# Mutating a minibinder against Protein E6

The target is Protein E6, with the sequence: MDLPETIRDLCELLEASAESIEIPCYFCKKPLDPQDKHRFSVRDLRLTYKDGKPYGSCSRCTRQAARHERETALHTVPVTLHEIELLEGVGIDRIVLRCTNCLKPLAFTEKLAYAQGGFYAIALGNQKYRAVCRYCMRPDGQA

The starting binder is: NMSRKEKMKRDQENMEALSFKLYKASEQGLSEEEARRILERFIEQVEDERVKKFLRLFLDLLIEALREENSQ

All structures and changes in binding described here are computational predictions, and none has been checked by measurement.

## Step 1: Asp11Tyr and Phe54Tyr

Asp11, in the binder's first helix, rests against target Phe119, while Phe54, in its third, lies across target Ala113, Tyr114, Gly117 and Phe119. With tyrosine at both, the design ranks far worse and has no reliable binding pose. Added bulk may crowd Phe119, though either mutation could be responsible. The starting design remains the parent.

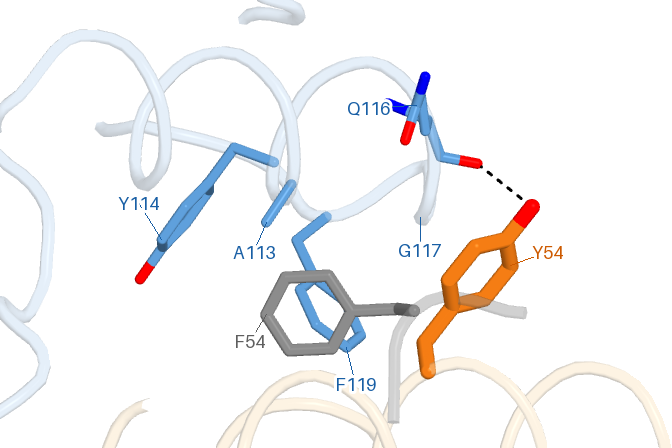
Phe54Tyr beside target Ala113, Tyr114, Gly117 and Phe119, with the old side chain gray, the new one orange and the target blue. Here and below, any dashes link polar atoms that lie close in one sampled model; a bond that most other predictions lack is treated as absent in the text.

## Step 2: Phe20Tyr and Phe58Tyr

Binder Phe20, in helix 1, touches target Pro139, and Phe58, in helix 3, meets target Arg134 and Met137. Adding a hydroxyl to each ring gives a design that ranks worse. Both rings keep their partners, but binder Leu62 loses target Met137, and new contacts elsewhere do not compensate. One hydroxyl may disturb the local packing.

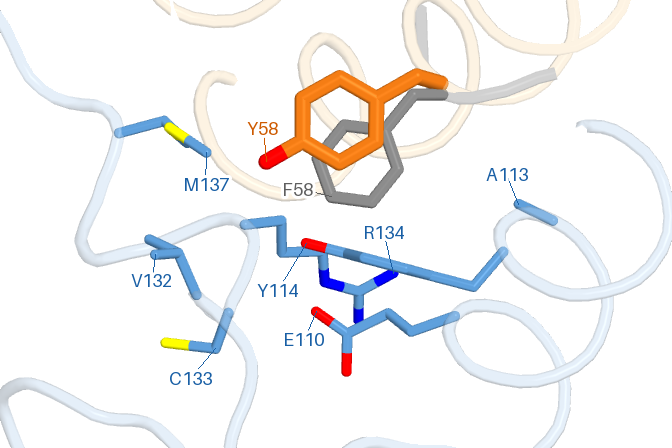
Phe58Tyr among target Tyr114, Val132, Arg134 and Met137.

## Step 3: Met15Phe and Leu57Met

Met15 reaches from binder helix 1 to target Phe119 and Met137, and Leu57 from helix 3 to target Ala113 and Gln116. This pair ranks far worse, with no dependable pose. A rigid ring may not fit where flexible Met15 does, although Leu57Met could also contribute.

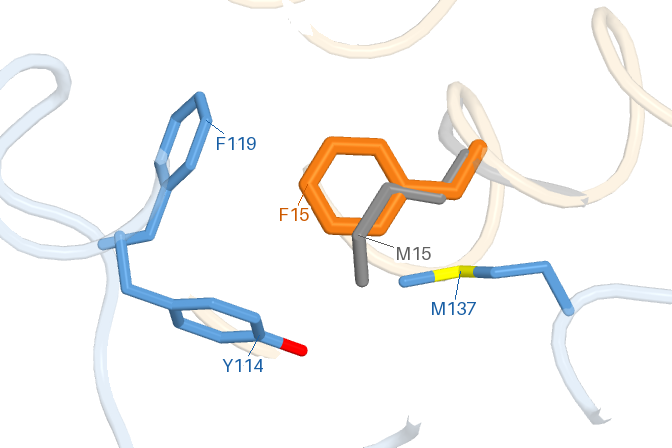
Met15Phe with target Tyr114, Phe119 and Met137.

## Step 4: Glu16Asp and Phe58Tyr

Binder Glu16, in helix 1, only grazes target Met137, whereas Phe58 sits against that residue and Arg134. The variant ranks worse. Asp16 makes no lasting contact, while Tyr58 keeps its packing and hydrogen-bonds to the target backbone at Val132 and Arg134. Those bonds may not repay the cost of stripping water from the hydroxyl. Tyr58 is shared with step 2, making it a suspect, though it is never tested alone.

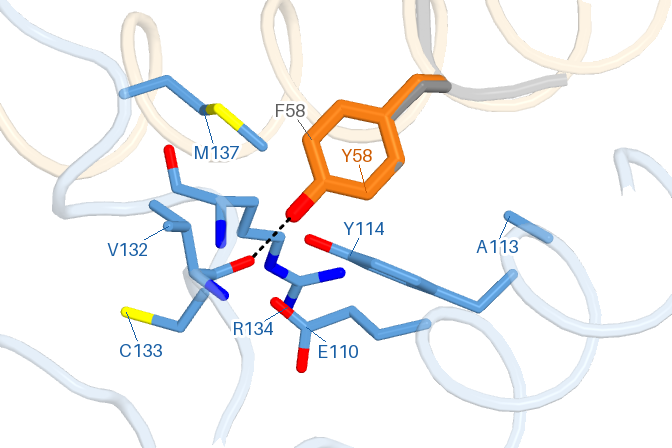
Phe58Tyr near target Val132, Cys133, Arg134 and Met137.

## Step 5: Glu64Phe and Glu68Asn

Late in binder helix 3, Glu64 forms a salt bridge with target Arg134, and Glu68 lies against target Tyr135 and hydrogen-bonds to it. Replacing both ranks far worse and leaves the pose uncertain. Phenylalanine cannot form the salt bridge and asparagine has a shorter reach, so both polar anchors may be lost.

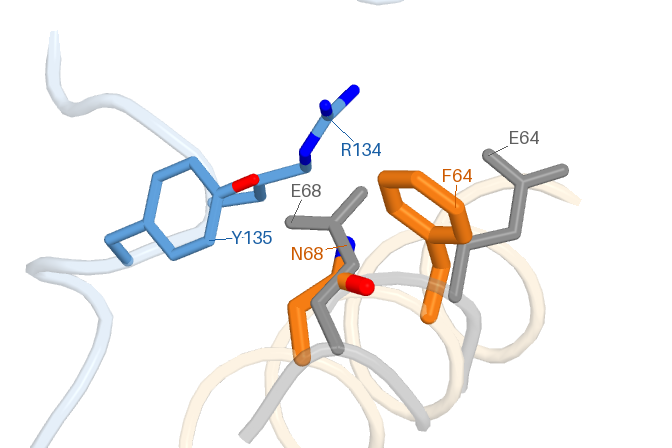
Glu64Phe and Glu68Asn facing target Arg134 and Tyr135.

## Step 6: Arg50Thr

Arg50, early in binder helix 3, skims the target's Gly117, Gly118 and Phe119. Threonine here ranks worse. Yet it settles against target Gly117, and binder Lys7 gains a hydrogen bond to the backbone of target Gly118. The contacts do not explain the drop; perhaps β-branched threonine suits the helix poorly.

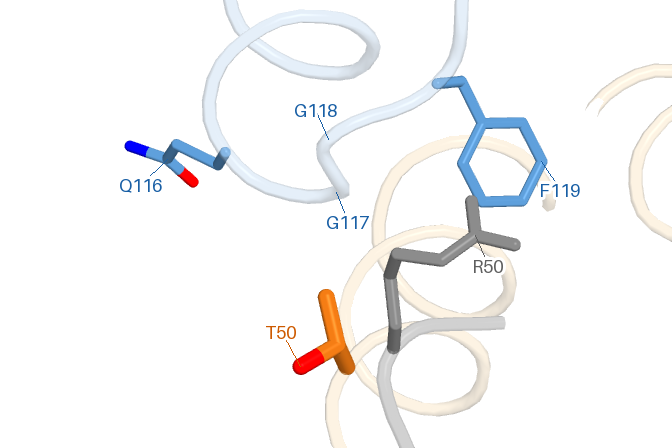
Arg50Thr beside target Gln116, Gly117, Gly118 and Phe119.

## Step 7: Arg50Gln

The same loosely engaged arginine now becomes glutamine. The design ranks about level with the parent, which is retained. Gln50 brushes target Gln116 and Gly117, and binder Lys7 again bonds to target Gly118. The positive charge seems dispensable when the replacement is unbranched and comfortable in a helix.

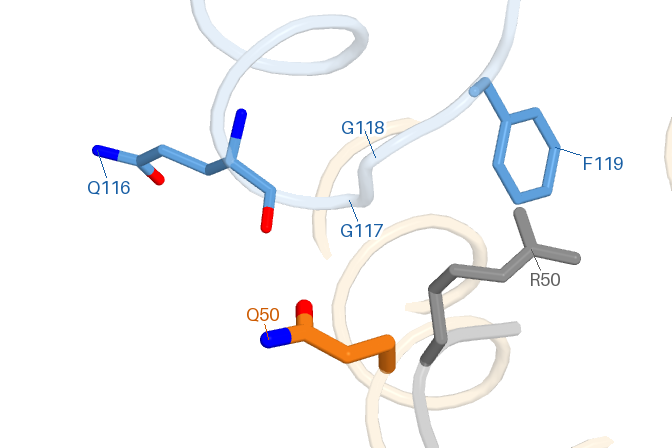
Arg50Gln beside target Gln116, Gly117, Gly118 and Phe119.

## Step 8: Leu57Val

Binder Leu57 spans Ala113 and Gln116 on a target helix. Shortening it to valine ranks worse. Val57 keeps Ala113 but loses Gln116, even as binder Arg50 moves onto target Gly117. Valine probably covers too little surface, and it is also a poorer helix former.

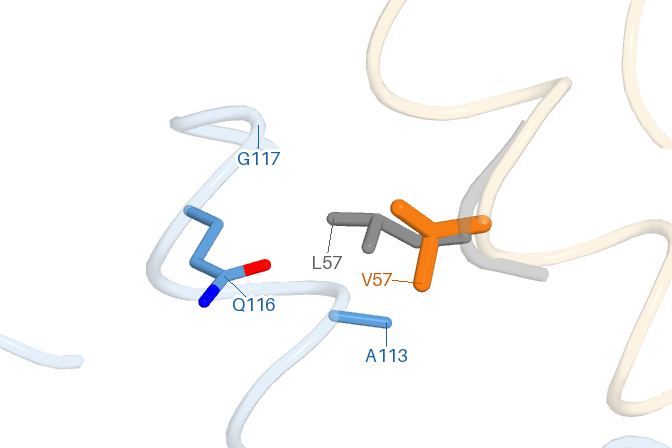
Leu57Val opposite target Ala113, Gln116 and Gly117.

## Step 9: Asp11Leu

Binder Asp11, which lies against target Phe119, is exchanged for a hydrophobic residue. The result ranks far worse, and no trustworthy pose emerges. Leucine might seem a natural partner for an aromatic ring, but together with step 1 this suggests that the position needs something small or polar.

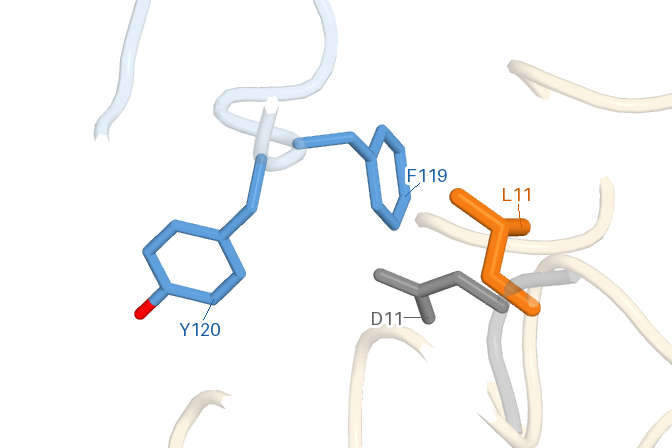
Asp11Leu next to target Phe119 and Tyr120.

## Step 10: Arg4Ser

Near the start of binder helix 1, Arg4 lies along target Pro78 and Tyr120, hydrogen-bonds to the Pro78 backbone and forms a salt bridge with target Glu83. The serine variant ranks far worse. Ser4 still touches Pro78 and Tyr120 and hydrogen-bonds to the latter, but the backbone bond and salt bridge disappear. Arginine's reach and charge appear to anchor this end of the binder.

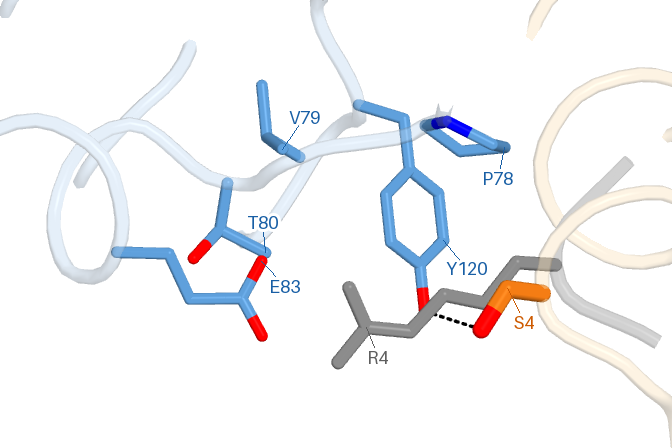
Arg4Ser with target Pro78, Thr80, Glu83 and Tyr120.

## Step 11: Lys53Glu

Lys53, in binder helix 3, leans on target Gln116. With its charge reversed, the design ranks worse. Glu53 hardly reaches Gln116, and binder Leu62 loses target Met137, though binder Tyr23 picks up target Pro139. Since Gln116 is neutral, the loss of lysine's long aliphatic stem may matter as much as the charge.

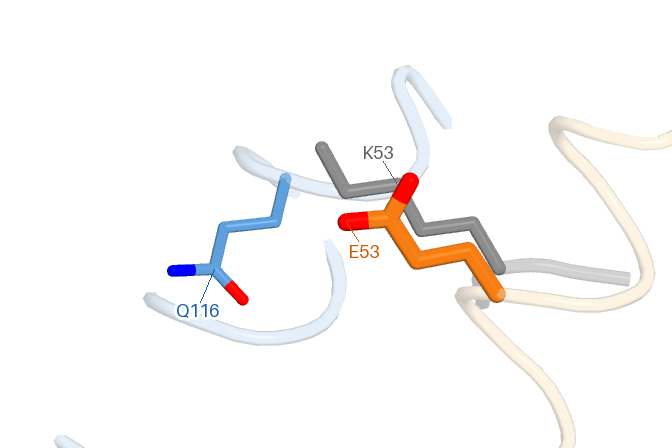
Lys53Glu beside target Gln116.

## Step 12: Met15Lys and Glu16Arg

Binder Met15 contacts target Phe119 and Met137, while neighboring Glu16 just brushes Met137. Making both basic ranks far worse, without a credible pose. Burying a lysine charge between hydrophobic residues is a plausible cause, though the effect of Arg16 cannot be separated.

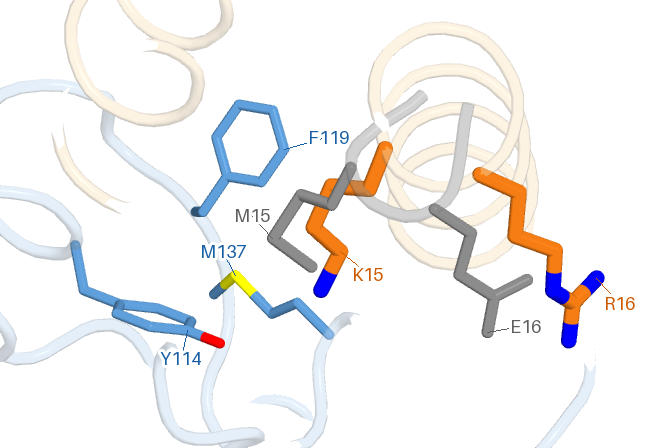
Met15Lys and Glu16Arg near target Tyr114, Phe119 and Met137.

## Step 13: Leu62Ile

Leu62, in binder helix 3, contacts target Arg134 and Met137. Its isomer ranks worse. Ile62 holds only Met137; elsewhere, binder Phe58 gains target Tyr114 and binder Tyr23 loses its packing against target Arg138. Moving the branch toward the backbone seems enough to upset the fit.

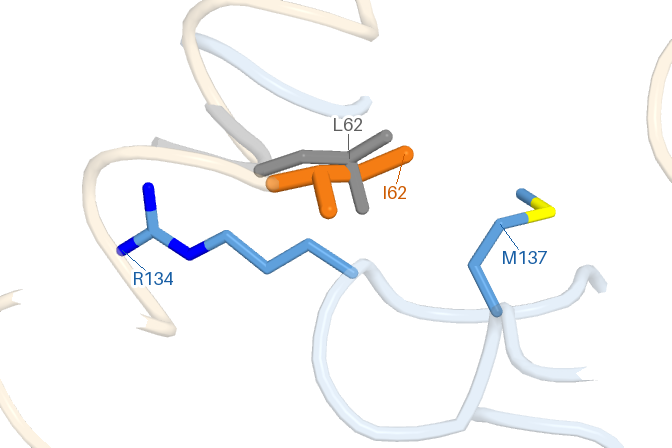
Leu62Ile against target Arg134 and Met137.

## Step 14: Lys5Glu and Phe54Tyr

Binder Lys5, in helix 1, touches target Pro78, and Phe54 covers target Ala113, Tyr114, Gly117 and Phe119. Together these mutations rank far worse. Glu5 retains Pro78, but Tyr54 loses Ala113 and Tyr114. Binder Val51 also leaves target Phe119, and binder Phe58 leaves target Arg134. The losses cluster in helix 3, suggesting that the larger ring displaces it, although Glu5 may contribute.

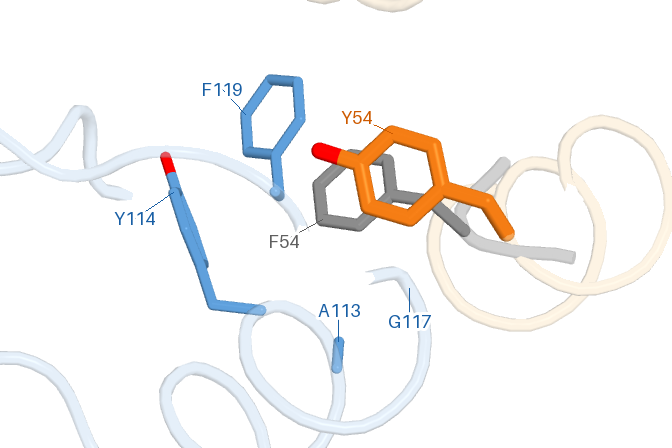
Phe54Tyr with target Ala113, Tyr114, Gly117 and Phe119.

## Step 15: Glu16Asp and Glu64Arg

Binder Glu16 has only a glancing contact with target Met137, while Glu64 pairs with target Arg134. This combination ranks far worse and cannot be placed with confidence. Arg64 would turn a salt bridge into a repulsion, a likely cause, although Asp16 is not cleared.

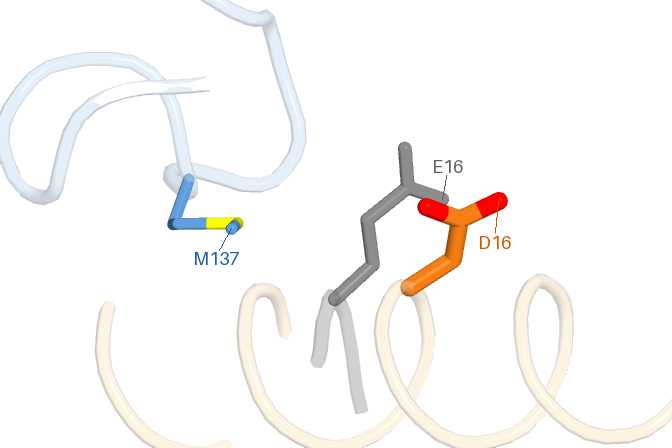
Glu16Asp near target Met137, with the variant laid onto the parent's pose.

## Step 16: Leu62Lys

Binder Leu62, nestled against target Arg134 and Met137, now becomes lysine. The design ranks far worse, and its pose is unresolved. A positive charge probably fits badly in a hydrophobic contact beside an arginine. Taken with step 13, this suggests that both leucine's shape and its nonpolar character matter.

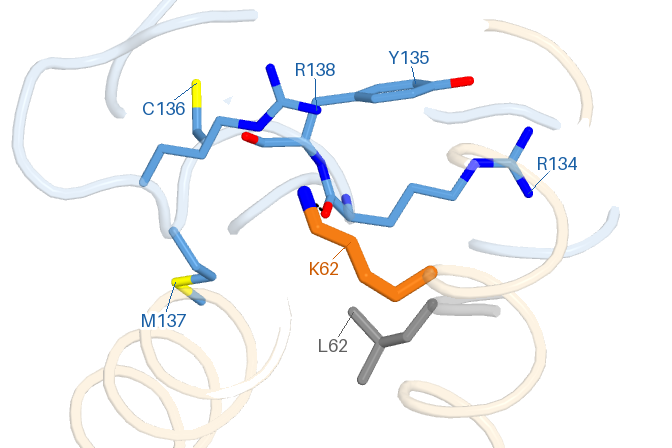
Leu62Lys near target Arg134, Met137 and Arg138.

## Step 17: Leu39Val

Leu39 sits in binder helix 2 and has no persistent contact with the target. The valine variant ranks better and becomes the new parent. Val39 also stays off the interface, and the only added contact joins binder Tyr23 to target Pro139. A small shift in the packing of the binder's helices is possible, but the contacts offer little explanation.

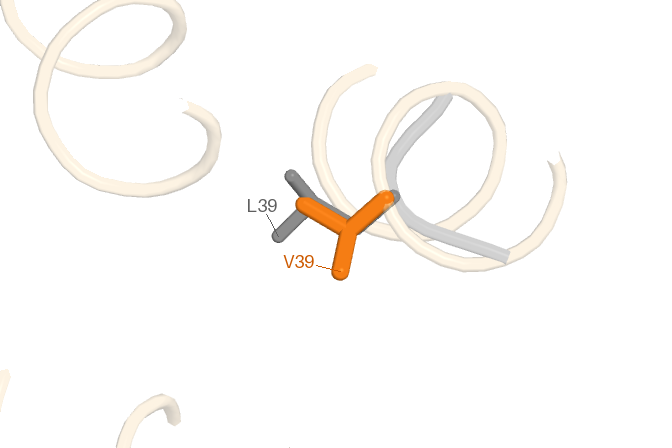
Leu39Val, with no target residue close enough to be drawn.

## Step 18: Arg50Gln and Phe54Gly

In the Val39 parent, binder Arg50 skims target Gly117, Gly118 and Phe119, while Phe54 lies on target Ala113, Tyr114 and Phe119. The double mutant ranks better and is carried forward.

Gly54 makes only faint contacts, but its neighbors close in. Binder Gln50 meets target Gly117, binder Met15 gains target Tyr114, and binder Leu55 gains target Phe119. Binder Lys7 hydrogen-bonds to the backbone of target Gly118, while binder Tyr23 gives up target Pro139. Removing the ring may let the surfaces approach more closely, consistent with the poor showing of both Tyr54 variants. Arg50Gln alone was neutral on the earlier parent, which points toward Gly54, though the two may work together.

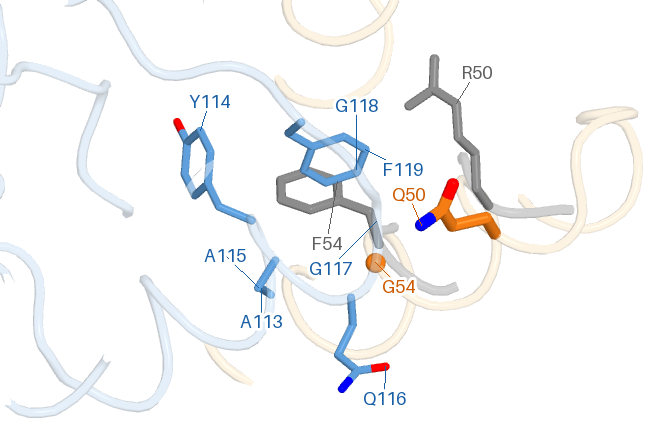
Arg50Gln and Phe54Gly along target Ala113 through Phe119.

## Step 19: Phe20Tyr

Binder Phe20, resting on target Pro139, now takes a hydroxyl with no accompanying mutation. The ranking is essentially unchanged, so the parent stays. Tyr20 keeps the proline contact, and its hydroxyl may simply face solvent. This adds to the suspicion of Tyr58 in step 2, although the parent differs.

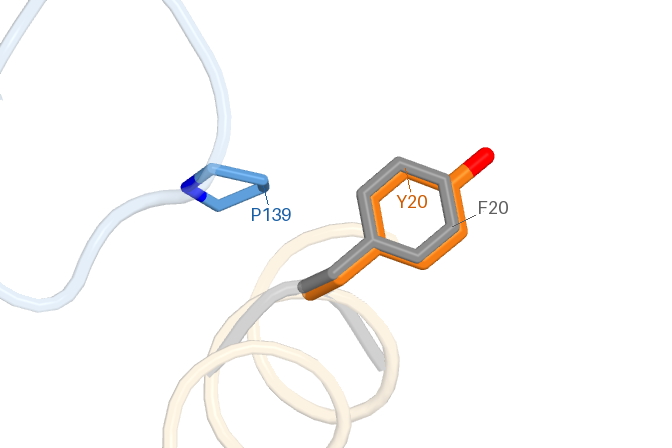
Phe20Tyr against target Pro139.

## The final design

The best design carries Leu39Val, Arg50Gln and Phe54Gly. It ranks far better than the start, and its interface is predicted with confidence.

Its sequence is: NMSRKEKMKRDQENMEALSFKLYKASEQGLSEEEARRIVERFIEQVEDEQVKKGLRLFLDLLIEALREENSQ

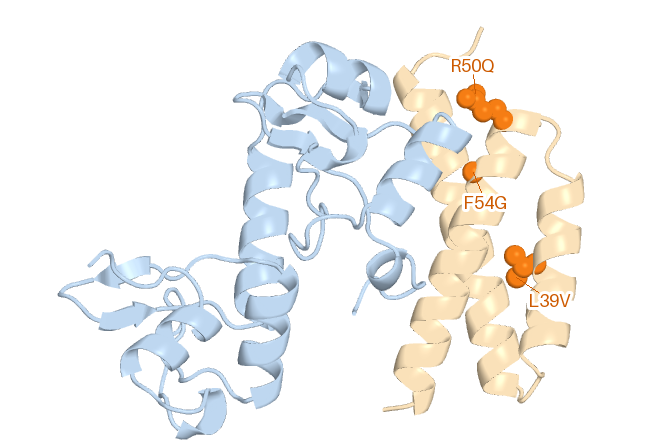
The final complex, with the target pale blue, the binder pale orange and the side chains that differ from the start as orange spheres.

## What Protein E6 wants from a binder

The predictions favor a hydrophobic center held between polar anchors, presented by binder helices 1 and 3. At one end, binder position 4 needs a long, basic side chain to reach target Glu83 and the Pro78 backbone. At the other, the favored designs keep binder Glu64, Glu68 and Glu69 opposite target Arg134, Tyr135 and Arg138, respectively. The evidence for Glu64 and Glu68 comes from paired mutations, and Glu69 is untested.

In the center, the predictions favor binder Met15, Phe58 and Leu62 around target Phe119, Met137 and Arg134, though only Leu62 is tested alone. Binder Leu57 and Lys53 appear to need their length to reach target Gln116. Near the target's Gly117–Phe119 turn, less bulk seems preferable, with aspartate at binder position 11 and glycine at 54, accompanied by glutamine at 50. Binder position 20 accepts phenylalanine or tyrosine, and Val39 shows that a residue off the interface can improve predicted binding.

The predictions argue against crowding target Phe119, putting charge into the hydrophobic center, placing a basic residue opposite target Arg134, and using β-branched residues at binder positions 50, 57 and 62. An added hydrogen bond does not by itself secure a better ranking.